Biochemist: The target is a head decoration protein from Veillonella: MAKYFNESELSYKTLLAGTQQPVVTDVVKITPGEYVLGTLLANDGSGNFAPVASADSALGAVLLQDTTADDKKVLVAYTGEFLISGVICSDKKGPSDALVEAAKSVNIYFRKQSNKEVK

The starting binder is a nanobody: QLQLVETGGGLVKPGGSLRLSCVVSGFKVSLGLMAWVRQAPGKELEWVSDIFEIYGTIYYADSVKGRFTISTDNAKNTLYLQMSSLKPEDTAVYYCARVNPLFYYALIYWGQGTQVTVSS

The predicted pose of the binder on its target:
């Protein structure tokens, strides 16, 4: 039986990305699809959010939940500091340097953590 | 609705092998960061291994490198930990978990665990 984990109970390999930048959240309309928590999103100009590719030139939000194709409205962060290893673009890559720079203009910042990922 | 069920634990002699399984429902193992963590009696939780399939990356703790292999079967939505060359120090409850890596690596869903005992 799965349980929702209390974050204070486990922190062994966890690096806090920081809370120096406020996280502003909202519930937004999303283009239907199966997306993972941490997907980078942009407003499509019609009020729907959709995933961005790693080489895109703009973003507007970070997805804070997994989605299914049935989800119409989803929780996002408009601002904040995030671990770069925890976010993903539609092409299954991390954001390009250009996208990282564009994110700063909307108060989205990416930080590296101590390297624990190996292949 | 969300469920992670670990199986495959048991009693095994040093040098033996076990394969742990974690059947997941409510989300796809292939899209999220999945981990095996363990807790020996009286000890803190220890990060054993993780896999982030969408990035193609795998992590092993130094204590298990070369002996344990993490993998998935996406058709069965199942996470595995193949353990070989088991030592008494591997005795613990093993948990399968979904990790939120966005701010820090945090377990957000985990199962009830499966006991592994390595003893003569």
């Amino acid at each position: 039986m799965a349980k929702y984990f209390n974050e204070s109970e486990l922190s062994y390999k966890t690096l806090l990305a920081g809370t120096q930048q406020p996280v502003v959240t909202d519930v937004v309309k999303i283009t239907p699809g199966e997306y993972v928590l941490g997907t980078l999103l942009a407003n499509d100009g019609s009020g729907n959010f959709a995933p961005v590719a790693s080489a895109d030139s703009a973003l507007g939000a970070v997805l804070l939940q997994d989605t299914t194709a049935d989800d119409k409205k989803v929780l996002v962060a408009y601002t904040g500091e995030f671990l770069i290893s925890g976010v993903i673009c539609s092409d299954k890559k991390g954001p390009s340097d250009a996208l990282v720079e564009a994110a700063k203009s909307v108060n989205i910042y990416f930080r590296k953590q101590s390297n624990k990922e190996v292949k | 609705q969300l469920q992670l069920v670990e199986t495959g634990g048991g009693l095994v002699k040093p040098g033996g092998s076990l394969r742990l399984s974690c059947v997941v429902s409510g989300f796809k193992v292939s899209l999220g960061l999945m981990a095996w963590v363990r807790q020996a009696p009286g000890k803190e939780l220890e990060w054993v291994s993780d896999i982030f399939e969408i990035y193609g990356t795998i992590y092993y703790a130094d204590s298990v490198k070369g002996r344990f292999t993490i993998s998935t079967d996406n058709a069965k939505n199942t996470l595995y930990l193949q353990m070989s060359s088991l030592k008494p120090e591997d005795t613990a409850v093993y948990y399968c978990a979904r990790v939120n890596p966005l701010f820090y690596y945090a377990l957000i869903y985990w199962g009830q665990g499966t006991q592994v005992t390595v003893s003569s």

How does it sit on the target?

Structural biologist: All the structures and binding changes here are computed predictions, unconfirmed by measurement. Numbering is sequential along each chain, with no antibody scheme.

The binder's CDR3 loop lies against a hydrophobic patch that includes target Leu37 and Phe82, while CDR2 meets target Ile88. Binder Lys28, Asp50 and Arg98 form salt bridges with target Glu34, Lys116 and Asp66, respectively. Parts of CDR3 and the framework also touch the target's N-terminal stretch.

Biochemist: Characterise the effect of the binder replacement I108V.

Structural biologist: Predicted binding is impaired, so the start remains the current lead. Ile108 in CDR3 only grazes target Lys3 and Tyr4. Valine is one carbon smaller, but the mutant has no reliable pose, and such faint contacts don't explain the loss.

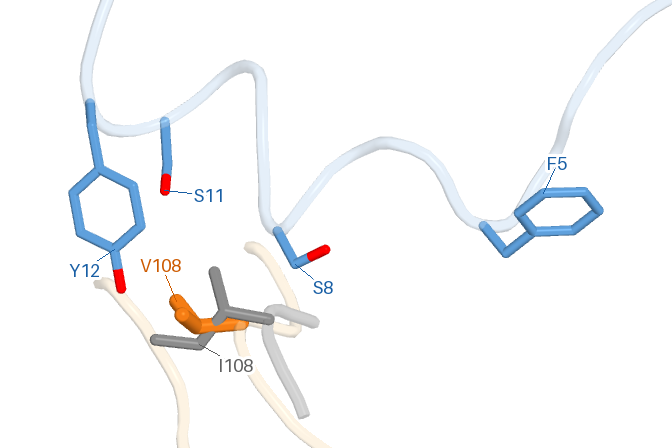
I108V near target Phe5 and Tyr12, with the old side chain gray, the new one orange and target residues blue. Each close-up shows one of several predicted models, with close polar atoms joined by dashes; a bond that most other predictions lack is treated as absent in the text.

Biochemist: How does the F103M mutant compare with the current lead?

Structural biologist: It is predicted to bind about as well, and isn't carried forward. Phe103 in CDR3 rests against target Val23 and Phe82 and shares a backbone hydrogen bond with Ala17. Methionine may be an adequate hydrophobic substitute, though its placement is uncertain.

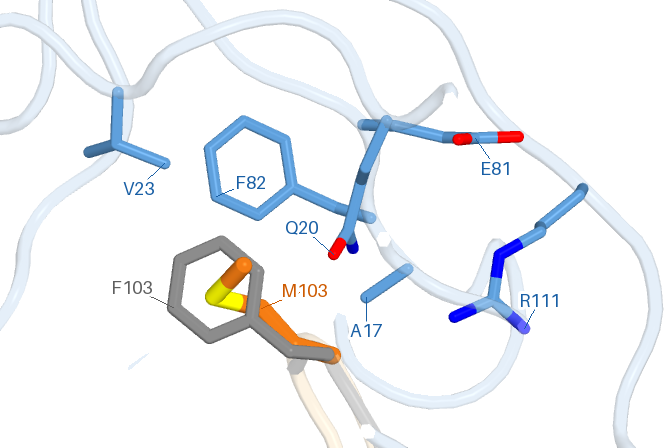
F103M with target Ala17, Val23 and Phe82.

Biochemist: Does I58V weaken or strengthen the grip?

Structural biologist: It strengthens the predicted grip, and this mutant becomes the current lead. Neither residue at this CDR2 position keeps a steady target contact. The pose shifts and binder Lys28 now also packs against target Glu34, so the benefit may be indirect.

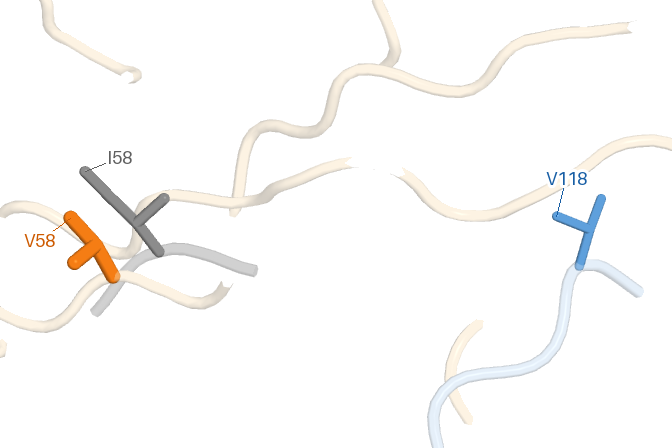
I58V with target Val118.

Biochemist: What happens if we go with Y104S?

Structural biologist: Predicted binding gets weaker. In the current lead, Tyr104 of CDR3 only brushes target Leu83 and Gln113, and the mutant can't be placed reliably. The ring might support the loop's shape, but the contacts leave the cause open.

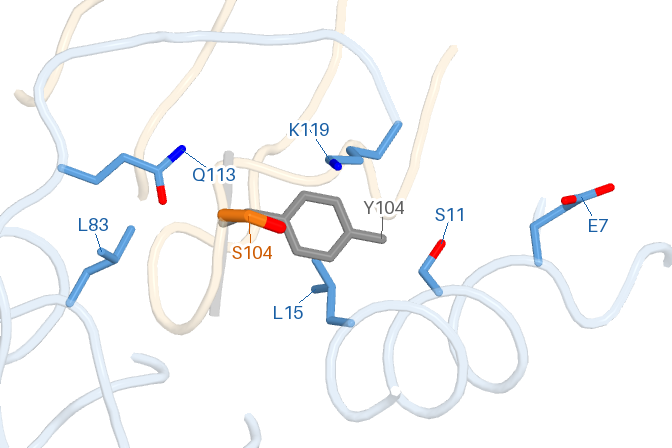
Y104S with target Leu83, Gln113 and Lys119.

Biochemist: Does N100Y make it a weaker binder or not?

Structural biologist: Far weaker, by prediction. Asn100 in CDR3 sits against target Leu37. No dependable pose emerges with tyrosine, whose ring may be too bulky for this spot.

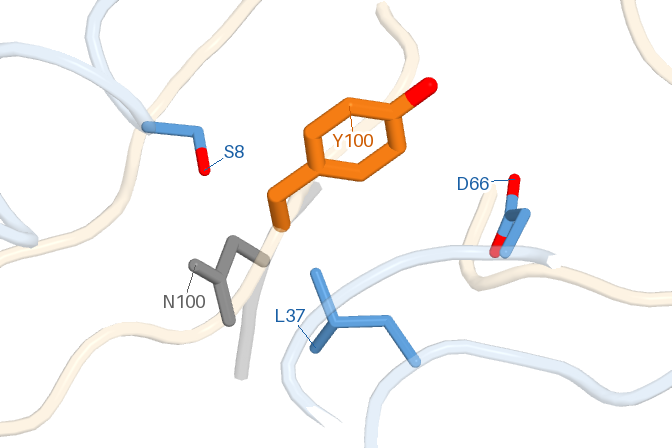
N100Y laid onto the earlier design's pose, with target Leu37 and Asp66.

Biochemist: How would you characterise L102I?

Structural biologist: It impairs computed binding. Leu102 in CDR3 nestles among target Leu37, Gly38, Val62 and Phe82, and pairs its backbone with that of Leu83. The mutant's pose is unresolved. Isoleucine is similarly hydrophobic but branches nearer the backbone, which suggests that shape matters here.

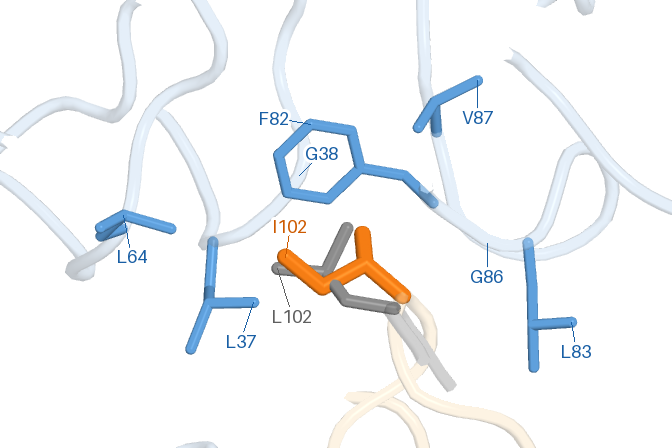
L102I with target Leu37, Gly38, Phe82 and Leu83.

Biochemist: Describe how D50L binds relative to the current lead.

Structural biologist: It is expected to bind much more weakly. Asp50 in CDR2 pairs with the positive charge of target Lys116. The mutant gives no trustworthy pose, but leucine cannot form that salt bridge, a likely reason for the drop.

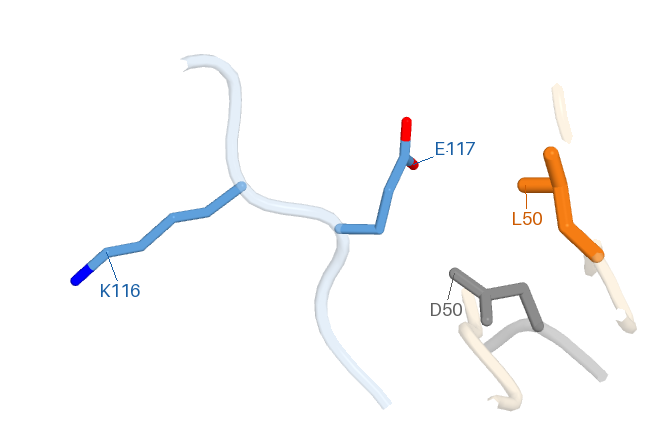
D50L with target Lys116 and Glu117.

Biochemist: Does Y55N loosen or tighten the hold?

Structural biologist: It greatly tightens the predicted hold, so Asn55 joins Val58 in the current lead. Tyr55 in CDR2 hydrogen-bonds to the backbone of target Val87 and touches Ile88, Lys93 and Gly94. Asparagine keeps only the Ile88 contact, but the pose shifts, bringing binder Ile54 against target Val36 and binder Tyr105 against target Gln113. The smaller residue may let both loops settle better.

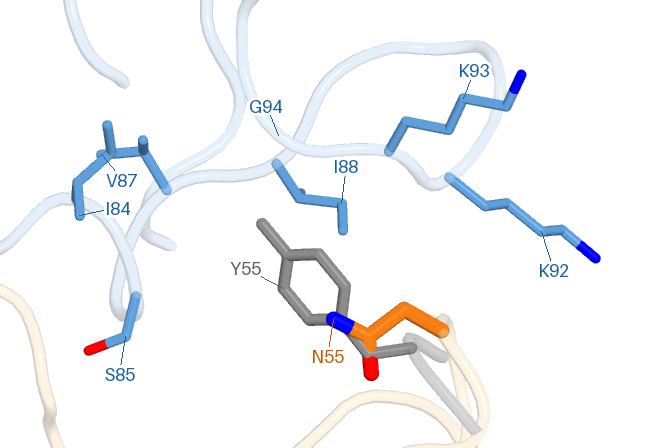
Y55N with target Val87, Ile88, Lys93 and Gly94.

Biochemist: What does Y105F do to binding?

Structural biologist: Modelled binding weakens. Tyr105 in CDR3 lies against target Leu83, Gln113 and Lys116, and hydrogen-bonds to Ser85 and the Gln113 backbone. Phenylalanine retains just the Leu83 and Lys116 contacts. Since only the hydroxyl is removed, its hydrogen bonding probably helps anchor the ring.

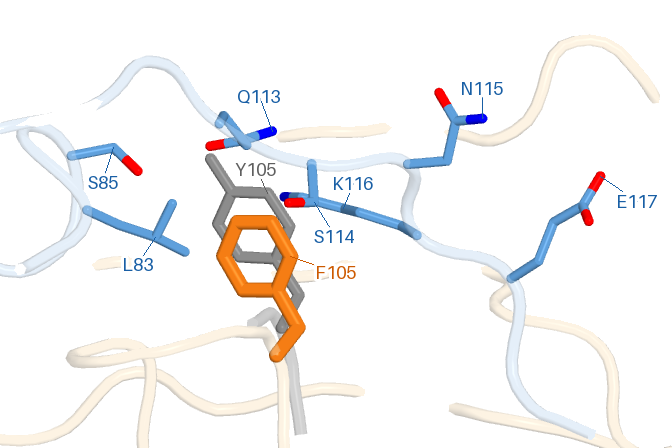
Y105F with target Leu83, Ser85, Gln113 and Lys116.

Biochemist: I wonder whether or not D50Q gives a weaker binder.

Structural biologist: A far weaker one is predicted. The salt bridge from binder Asp50 to target Lys116 disappears, and in a different pose glutamine hydrogen-bonds to target Ser85. Polarity without charge seems insufficient, although the extra length may also hurt.

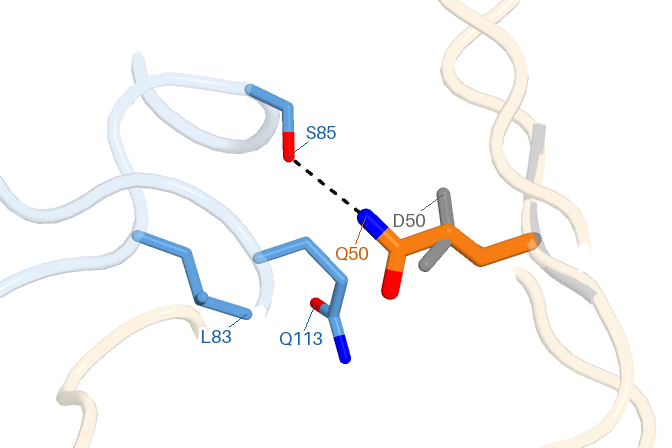
D50Q, with the old binder laid onto the new pose, near target Leu83, Ser85 and Gln113.

Biochemist: Characterise the outcome of F103Y.

Structural biologist: Predicted binding is impaired. In the current lead, binder Phe103 touches target Val23 and Phe82, and its backbone hydrogen-bonds to target Arg111. Tyrosine keeps the last two but loses Val23. Given that methionine is tolerated in the starting design, this site appears to prefer a nonpolar side chain.

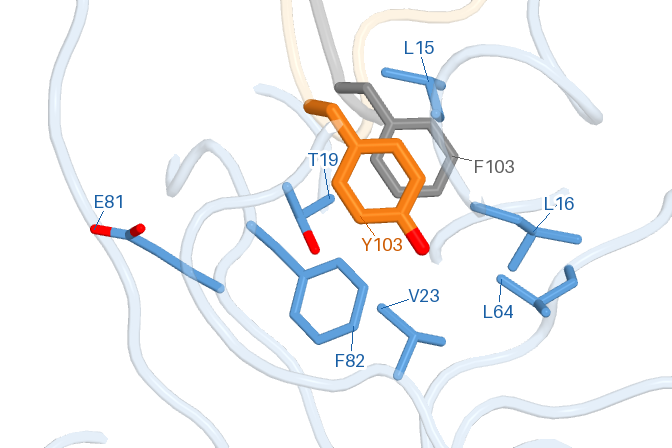
F103Y with target Val23 and Phe82.

Biochemist: How does D50E compare with the current lead?

Structural biologist: It binds more weakly in the prediction. Glutamate keeps the charge, yet loses the bridge to target Lys116 and finds no steady partner. As the pose shifts, binder Asn55 gains a hydrogen bond to the target's Ser85 backbone, and binder Pro101 meets target Leu37. However, binder Lys28 and Leu31 lose their packing against target Glu34, and binder Leu45 leaves target Val118. The penalty is milder than with leucine or glutamine, suggesting that both charge and reach count.

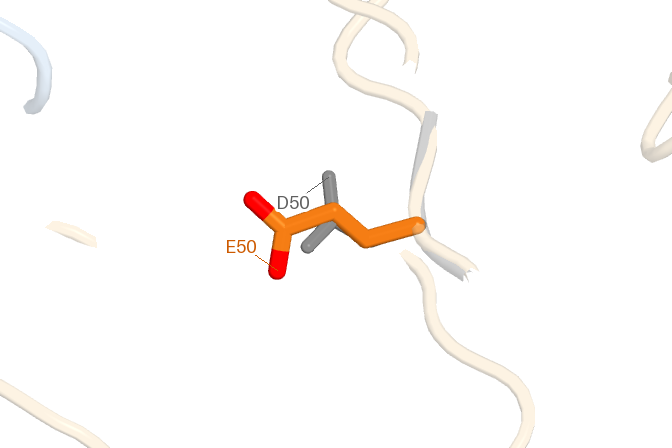
D50E, with the old binder laid onto the new pose and no target residue close enough to draw.

Biochemist: Does L102T strengthen or weaken the grip?

Structural biologist: It sharply weakens the computed grip. Binder Leu102 contacts target Leu37, Gly38 and Phe82 and makes its backbone bond to Leu83. Threonine, in a different pose, keeps only Phe82. It branches early like isoleucine and is also smaller and more polar, so it probably fills the patch poorly.

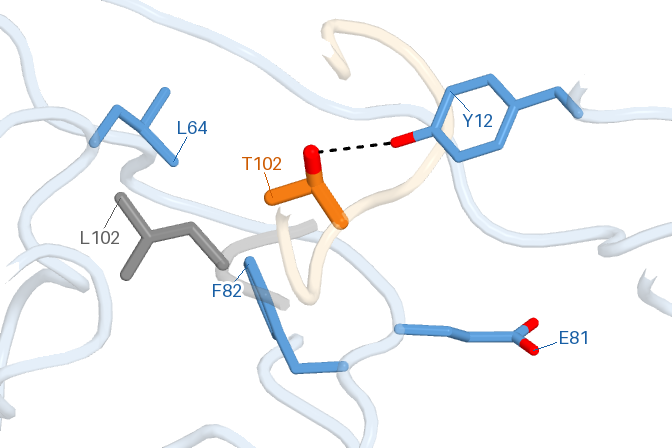
L102T, with the old binder laid onto the new pose, near target Leu64 and Phe82.

Biochemist: What happens with R98V?

Structural biologist: Predicted binding gets much weaker. Arg98 in CDR3 forms a salt bridge with target Asp66. Where the mutant sits is unclear, but valine has neither the charge nor the length for that pairing, which plausibly explains the loss.

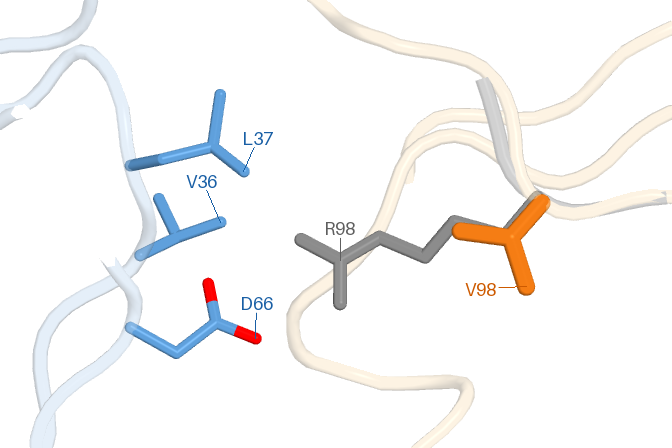
R98V laid onto the earlier design's pose, with target Val36, Leu37 and Asp66.

Biochemist: Is the N100W mutant a weaker binder or not?

Structural biologist: It is predicted to be far weaker. Binder Asn100 touches target Leu37, whereas tryptophan reaches both Leu37 and Leu64, but in a different pose. As with tyrosine, a large ring may not fit the existing arrangement.

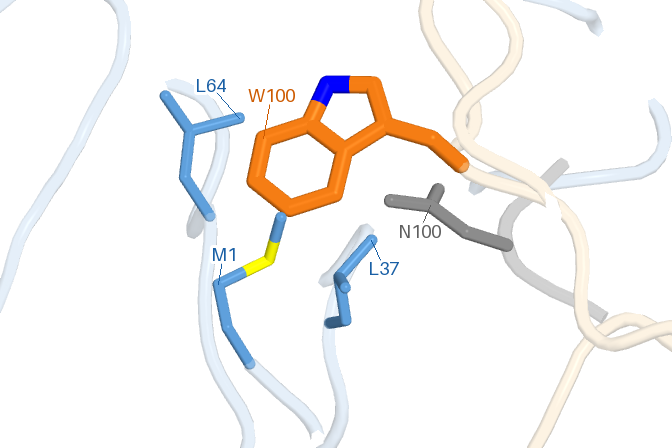
N100W with target Leu37 and Leu64.

Biochemist: How would you characterise A106E?

Structural biologist: It improves predicted binding, making this mutant the current lead. Ala106 in CDR3 skims target Lys119, while glutamate has no persistent contact, and binder Leu31 loses its contact with target Val36. Attraction to the lysine is conceivable, but the contacts don't account for the gain.

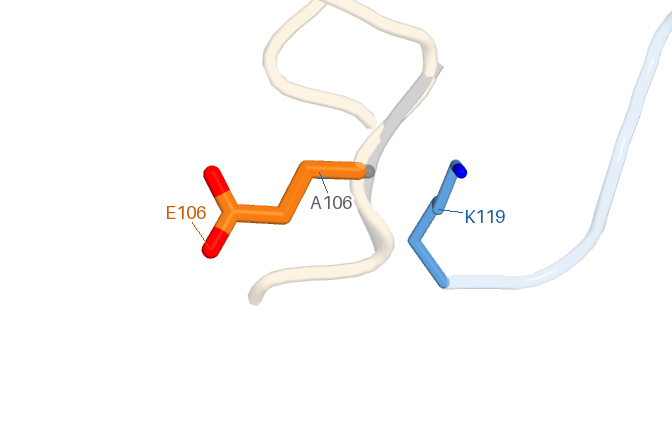
A106E with target Lys119.

Biochemist: Which design ranks highest overall?

Structural biologist: The one carrying I58V, Y55N and A106E. It is predicted to bind far better than the start, with moderate confidence in its modelled interface.

Its sequence is: QLQLVETGGGLVKPGGSLRLSCVVSGFKVSLGLMAWVRQAPGKELEWVSDIFEINGTVYYADSVKGRFTISTDNAKNTLYLQMSSLKPEDTAVYYCARVNPLFYYELIYWGQGTQVTVSS

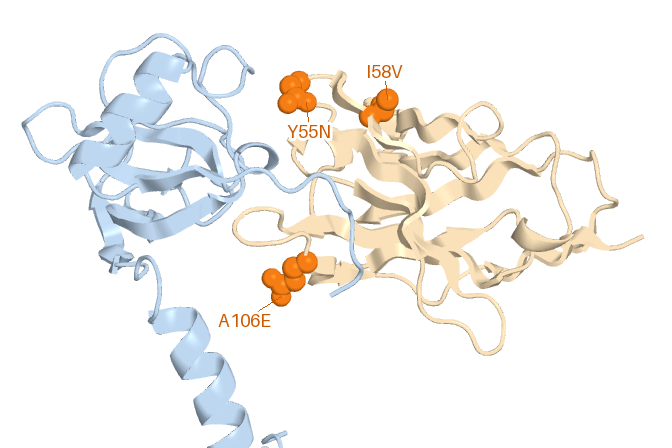
The final complex, with the target pale blue, the binder pale orange and side chains that differ from the start as orange spheres.

Biochemist: So what does this target want from a binder?

Structural biologist: The predictions favor a hydrophobic centre in CDR3: leucine at 102 against target Leu37 and Phe82, and a nonpolar residue such as phenylalanine at 103 against target Val23 and Phe82. Around it, they favor tyrosine at 105 for hydrogen bonds to target Ser85 and Gln113, aspartate at 50 for target Lys116, and arginine at 98 for target Asp66.

Compact asparagine is preferred at binder positions 55 and 100. Binder Val58, Tyr104, Glu106 and Ile108 also outrank the alternatives tried, for less clear reasons.

The predictions argue against large rings at 100, early branching at 102, adding a hydroxyl at 103 or removing it at 105, and losing the charge at 50 or 98. Even a charge-preserving replacement at 50 is disfavored when it lengthens the side chain.